The surface that this nanobody covers on mercuric reductase from Bacillota is mostly helical and edged by loops, with charged side chains scattered among small and nonpolar ones. Every structure and outcome described here is computed, with the modelled interface as the basis of comparison, and none is measured.

The target, possibly a single domain of the enzyme, is: MKVTLKIEGMACGMCEAHVCETIRKAVPDAKKVKASKRKGTATFVTDQSLSKDELAKAIEETGYTCTGMDVD

The starting binder is: QVQLQESGGGLVQAGSSLRLACAATGSDSPPDFMGWYRQAPGKQRGMVAIIAVEGNEYYADSVKGRFTISRDNAKNTVYLQMNSLKPEDTATYYCHAVTFRREGGYIGASAYWGQGTQVTVSS

This is the structural model for those sequences.
């Protein structure tokens, strides 16, 4: 399944990479992890069932704001 | 519970260097992320530099090339070498650590903050 996060606070060039590492730590099976500060999004693919609230909180504890999550 | 103790702040002239240190206690394993945020009066707290337990480094654009983050995982300590300091670097610098709990497939993260250390750079 494909997950799309809406993320605010990626204010720097390396913030995209930091968000990607945060996702990989939070979701160890995550694949195709990408983040775009221009779009304010991060995307990944996983076969795991996820808690939206727990993933959003993990993102926020690393210094960003998660304002939305869509799962396809 | 993780506790963070910061040291190394002070008042310096522009162009000088300072080295900050922050020790994490209360955990048997190194935090997944450690690093530094700063806050000047009237501004929001912003990322300065973060280092992962695996060694990946992340810098704010305004400090890249001047600041170097490093960590000693055996001592659970993070360091920030701040070179070529500018008056714009004046802020309270806060140590930050994040740990991830990975039990039974559930995701949990906890963030920890230091009390802050003042860095003042005069022209």
């Amino acid at each position: 399944m494909k997950v799309t996060l809406k993320i605010e606070g990626m204010a720097c060039g390396m913030c995209e990479a930091h968000v990607c590492e945060t996702i990989r730590k939070a979701v160890p099976d995550a694949k195709k992890v990408k983040a775009s500060k221009r779009k304010g999004t991060a995307t990944f693919v996983t076969d795991q069932s996820l808690s939206k609230d727990e993933l959003a909180k993990a993102i926020e504890e690393t210094g960003y704001t998660c304002t939305g999550m869509d799962v396809d | 519970q993780v506790q963070l103790q910061e040291s190394g702040g002070g008042l310096v002239q522009a162009g000088s260097s300072l080295r900050l240190a922050c020790a994490a206690t209360g955990s048997d394993s190194p935090p997944d992320f450690m690093g530094w945020y700063r806050q000047a009066p009237g501004k929001q707290r912003g990322m300065v530099a973060i280092i992962a337990v695996e060694g990946n480094e992340y810098y704010a654009d305004s400090v890249k090339g001047r600041f170097t983050i490093s960590r000693d995982n055996a001592k659970n300590t993070v360091y920030l070498q701040m070179n070529s300091l500018k008056p714009e670097d004046t802020a309270t610098y806060y140590c930050h650590a994040v740990t991830f709990r990975r039990e039974g497939g559930y995701i949990g993260a906890s963030a920890y903050w230091g009390q802050g250390t003042q860095v003042t750079v005069s022209s």

Residues are numbered sequentially along each chain, without an antibody numbering scheme. Each candidate makes one or more swaps in the parent, the best design up to that point.

In terms of binding the target, F100T is predicted to make the binder far inferior to the parent. The binder's F100, in CDR3, lies against target K25, A26 and T62, and with threonine there the complex cannot be modelled with confidence. A short, partly polar side chain probably cannot cover the nonpolar patch that the ring spans.

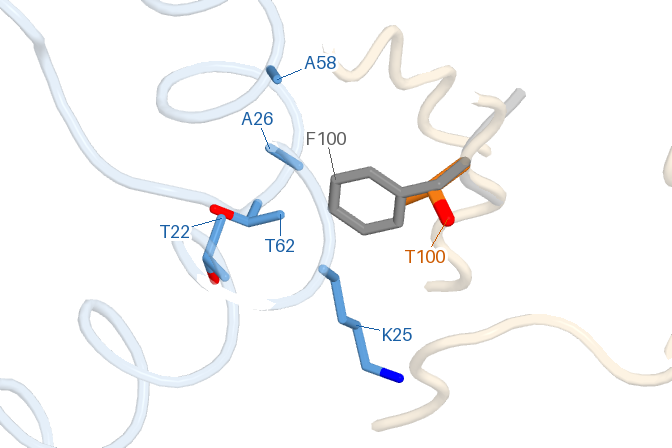
F100T is laid onto the parent's pose, with the old side chain gray, the new one orange and target K25, A26 and T62 among the residues in blue. Each close-up shows one of several predicted models, with close polar atoms joined by dashes; the text follows the consensus of the predictions, so the two can differ.

If we introduce Y58L, we can expect much looser binding. The CDR2 tyrosine rests on target M14, A17, H18 and E21 and hydrogen bonds to E21. Leucine keeps M14 and H18 but reaches neither A17 nor E21, and the binder's N56, Y59 and D61 lose packing as well. A new contact between binder Y106 and target S51 does not compensate. Nonpolar bulk alone seems a poor substitute for a ring tipped with a hydroxyl.

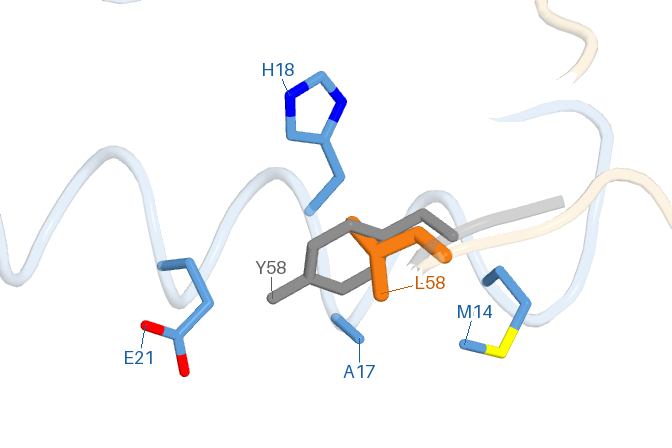
Y58L is shown with target M14, A17, H18 and E21.

Judged against the parent, the F33N variant's predicted hold on the target is far looser. F33, in CDR1, sits centrally, touching target H18, E21, T22, K25 and T62, and asparagine leaves no reliable binding arrangement. The ring presumably ties these residues together by covering their carbon-rich portions, which a small amide cannot do.

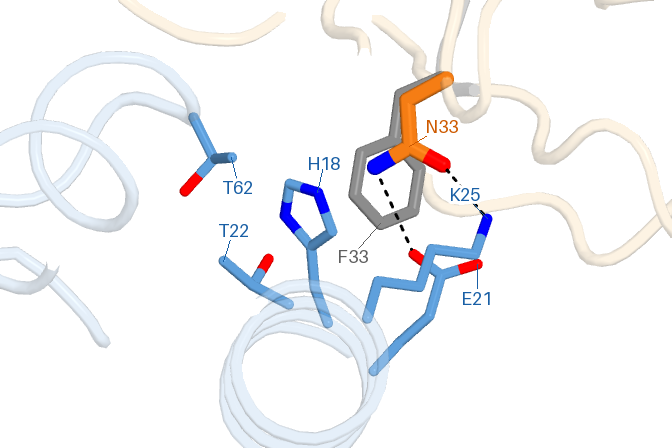
F33N is shown with target H18, E21, T22, K25 and T62.

As a binder, the Y106R candidate is predicted to be on par with the parent. The CDR3 tyrosine only grazes target E54, whereas arginine forms a salt bridge with it. Binder I107 also settles against that glutamate, while binder K64 leaves target M14. An exposed ion pair may gain little over contact with water, or the changes may cancel. The parent keeps its tyrosine.

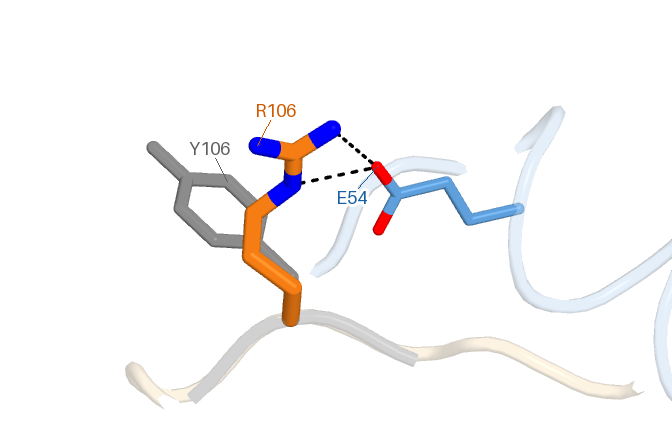
Y106R is shown with target E54.

With V98A+S110I, the expected result is looser binding. In CDR3, V98 sits against target T62, and alanine merely brushes T62 and E61. S110 has little contact with target E61, and isoleucine finds no lasting partner. Framework contacts appear with target G63, C15 and K37, but binder N56 lets go of target E21 and binder Y58 of target M14. Lost packing at position 98 is a plausible cause, although the two swaps cannot be separated.

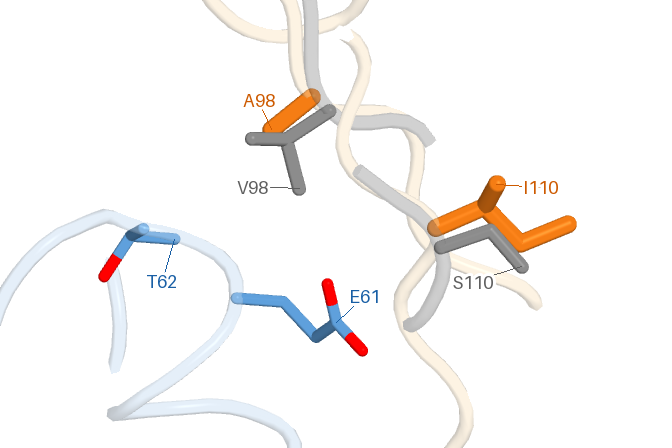
V98A+S110I is shown with target E61 and T62.

Compared with the parent, Y58N has a far looser predicted hold. The tyrosine's contacts along target M14, A17, H18 and E21 give way to a complex too uncertain to interpret. Asparagine can donate a hydrogen bond, but it probably lacks the reach and broad face needed here. Taken with leucine, this suggests that the site rewards both packing and a well-placed polar tip.

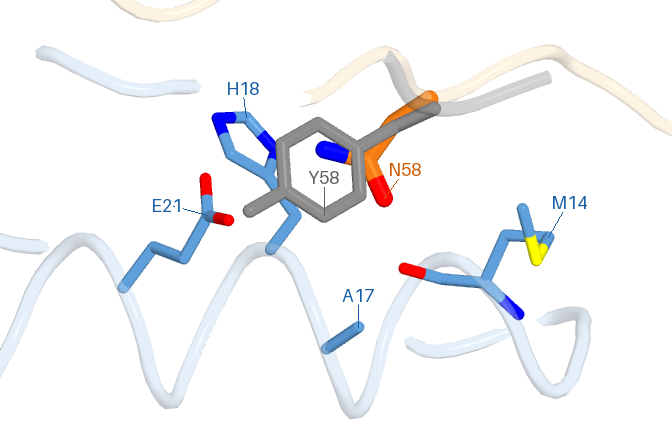
Y58N is shown with target M14, A17, H18 and E21.

For binding the target, F100Y+I107F is predicted to be far inferior to the parent. In CDR3, F100 covers target K25, A26 and T62, and I107 shares A26. With both enlarged, the model finds no dependable placement for the binder. The added hydroxyl or the new ring could crowd this small patch, but neither can be blamed individually.

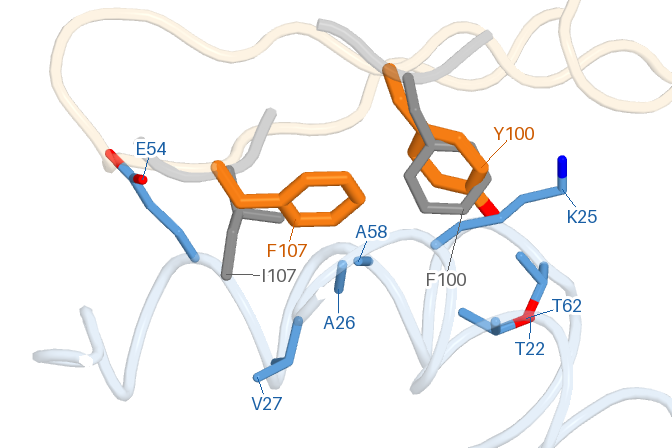
F100Y+I107F is shown with target residues including K25, A26 and T62.

If we introduce A52S+H96Q, we can expect tighter binding. A52, in CDR2, hardly reaches target E21 and K25, while serine hydrogen bonds to E21. In CDR3, H96 leans on target T62, and glutamine exchanges that contact for a hydrogen bond to the backbone of target E61. Each swap gives an acceptor on the target a neutral donor with little change in bulk, so either or both may account for the gain. This candidate becomes the parent.

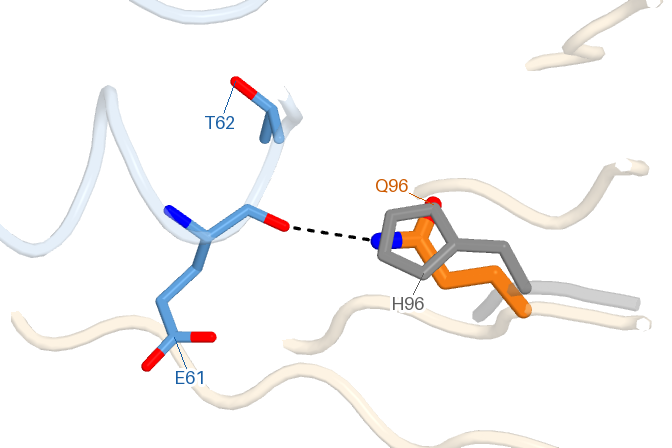
H96Q is shown with target E61 and T62.

Judged against this new parent, the predicted hold of Y58R+G105A is far looser. The binder's Y58 lies along target M14, A17, H18 and E21, while its G105, in CDR3, only skims target Q48. The candidate has no trustworthy modelled complex. Arginine could in principle pair with E21, but it lacks the rigid ring. Losing tyrosine fits the earlier results at this position, though replacing the flexible glycine may also contribute.

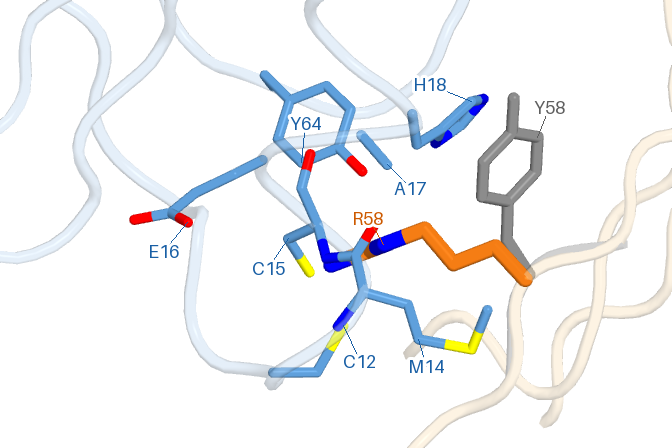
Y58R is laid onto the parent's pose, with target residues including M14, A17 and H18.

In terms of binding, V98T is predicted to make the binder far inferior to the parent. Valine nestles against target T62, whereas threonine makes only glancing contact with T62 and E61. The side chains have nearly the same shape, with a hydroxyl replacing a methyl, so the position appears to need nonpolar packing. That fits the earlier alanine too, although the contacts alone do not explain so large a drop.

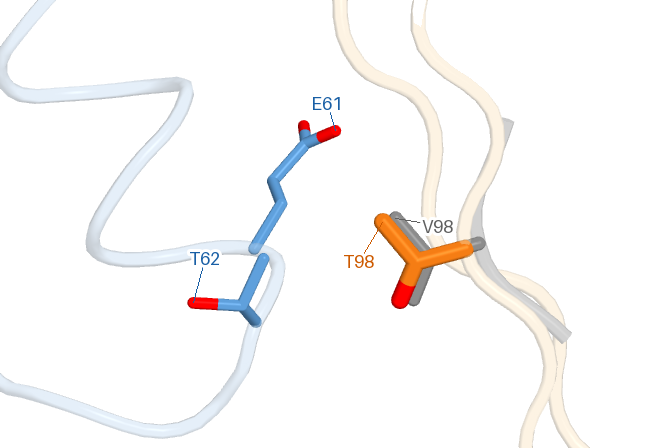
V98T is shown with target E61 and T62.

Introducing A111W is expected to loosen binding greatly. The CDR3 alanine sits against target E61 and, in this parent, hydrogen bonds to it through the backbone. With tryptophan, no convincing arrangement of the two proteins emerges. The main chain approaches the glutamate closely, probably leaving no room for so large a ring system.

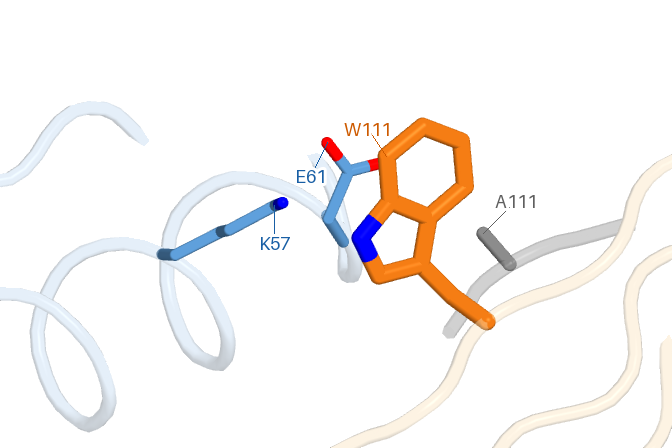
A111W is shown with target K57 and E61.

Relative to the parent, E57L+A111G has a looser predicted hold. Binder position 57, in CDR2, scarcely meets target M14 as either glutamate or leucine. Glycine at 111 retains the backbone hydrogen bond to target E61 but loses alanine's packing. That loss, along with a more flexible chain, is a reasonable explanation, though an effect of E57L cannot be excluded.

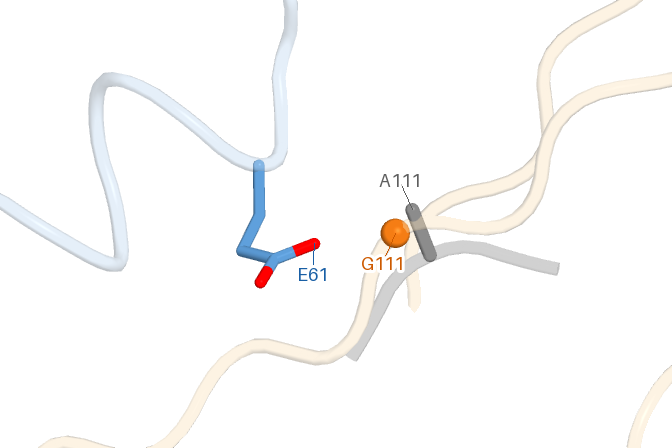
A111G is shown with target E61.

As a binder, N56V is predicted to be far inferior to the parent. The CDR2 asparagine both touches target E21 and hydrogen bonds to it, while valine makes no persistent contact. The binder's S52 and Y58 also lose their hydrogen bonds to E21, and Y58 slips off target M14. The donors around this carboxylate seem to work as a network, so that removing one unsettles the others.

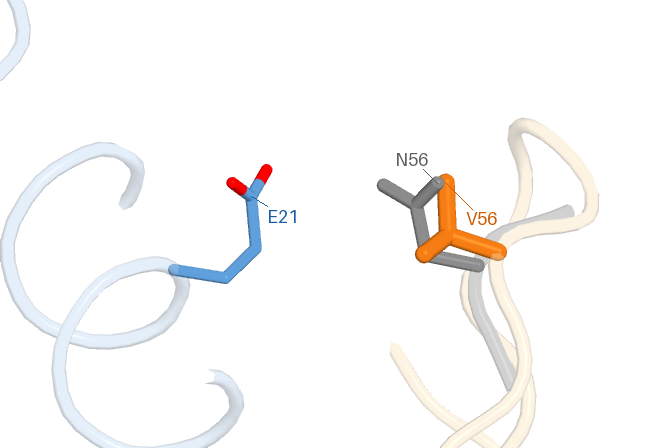
N56V is shown with target E21.

If we introduce S52E, we can expect much looser binding. The serine's hydrogen bond to target E21 is replaced by a glutamate pressed against that same negative charge, and binder N56 loses its grip on E21. Binder E54 moves away from E21, and CDR3 gains contacts with target S51 and P28, without rescuing the result. Repulsion and extra bulk probably disrupt a site that suits a small donor.

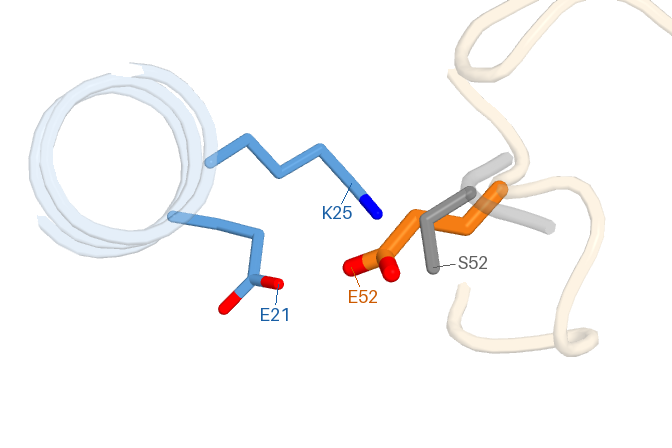
S52E is shown with target E21 and K25.

Judged against the parent, the A111S variant's predicted hold is firmer. Serine preserves alanine's packing and backbone hydrogen bond with target E61 and adds a hydrogen bond from its side chain. Alongside the tryptophan and glycine candidates, this suggests a position with room for a small side chain, ideally one that can donate to the carboxylate. A111S is carried forward in the parent.

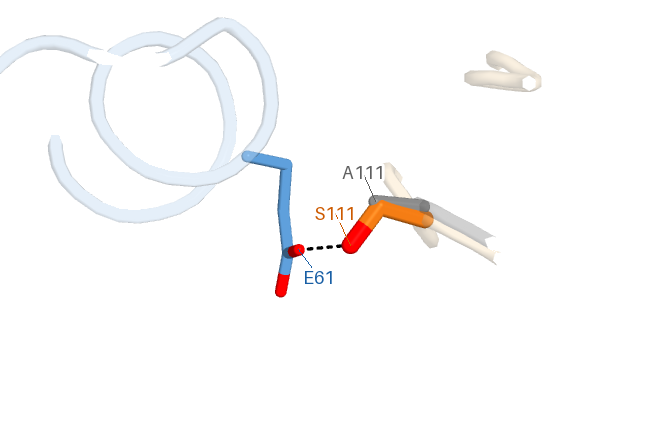
A111S is shown with target E61.

For binding the target, R102I is predicted to be far inferior to the parent. In this parent the CDR3 arginine lies against target P28. Isoleucine instead ends up faintly touching target E61, and the whole binder shifts on the target. The long arginine may help position the loop, or the branched isoleucine may distort it, but the lost contact alone does not explain the change.

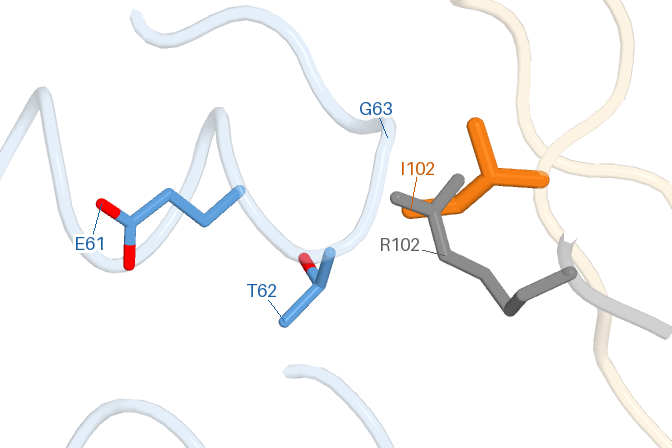
R102I is shown with target E61, T62 and G63, with the old binder laid onto the new pose.

With G108R, the expected result is tighter binding. The CDR3 glycine has no regular contact, whereas arginine lies along target E54 and forms a salt bridge with it, despite the nearby positive charge of target K57. Binder I107 gains packing on target P28, while binder K64 leaves target M14 and S111 loses its backbone bond to target E61. Unlike Y106R, this swap gives an arginine that both packs and pairs, and it displaces no side chain, which may explain the benefit. It is retained.

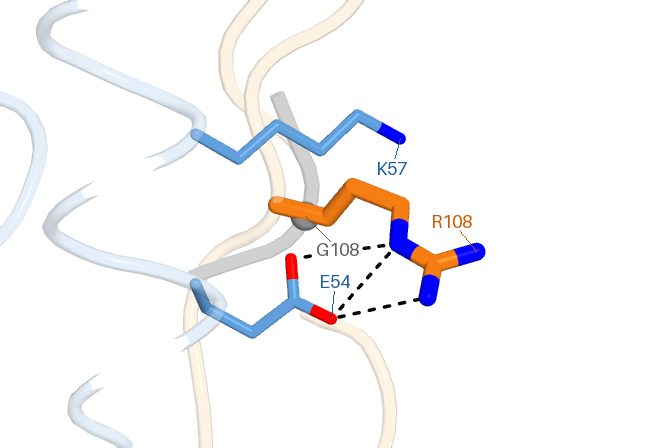
G108R is shown with target E54 and K57.

The best design overall is therefore A52S+H96Q+G108R+A111S. It is predicted to bind far better than the starting nanobody, with a confidently modelled interface.

Its sequence is: QVQLQESGGGLVQAGSSLRLACAATGSDSPPDFMGWYRQAPGKQRGMVAIISVEGNEYYADSVKGRFTISRDNAKNTVYLQMNSLKPEDTATYYCQAVTFRREGGYIRASSYWGQGTQVTVSS

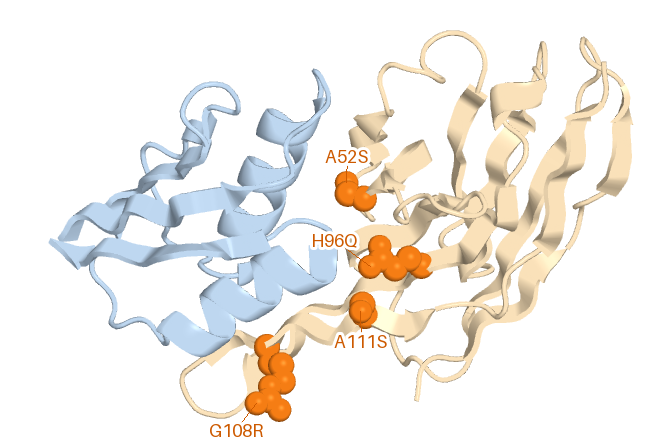
The whole final complex has the target in pale blue and the binder in pale orange, with side chains that differ from the start as orange spheres.

On this target, the predictions favor an aromatic core surrounded by small, neutral hydrogen bond donors. The binder's F33 covers the center, from target H18 and T22 across to T62. Its Y58 lies along target M14, A17 and H18 with a hydroxyl at E21, its F100 covers target K25 and A26, and its V98 supplies nonpolar packing on target T62. Arginine remains the preferred residue at binder position 102, for less obvious reasons.

The target's glutamates are where the predicted gains lie. Target E21 suits donors at binder S52, N56 and Y58, and target E61 suits serine at 111, with Q96 reaching its backbone. Target E54 is better served by an arginine at 108 than at 106. The binder's D32 and E54 keep their salt bridges with target K25 in the final design, though no swap tests them. The predictions argue against trading the core rings for smaller side chains, making position 98 polar, removing a donor from target E21 or placing an acid beside it, and putting a bulky residue at 111.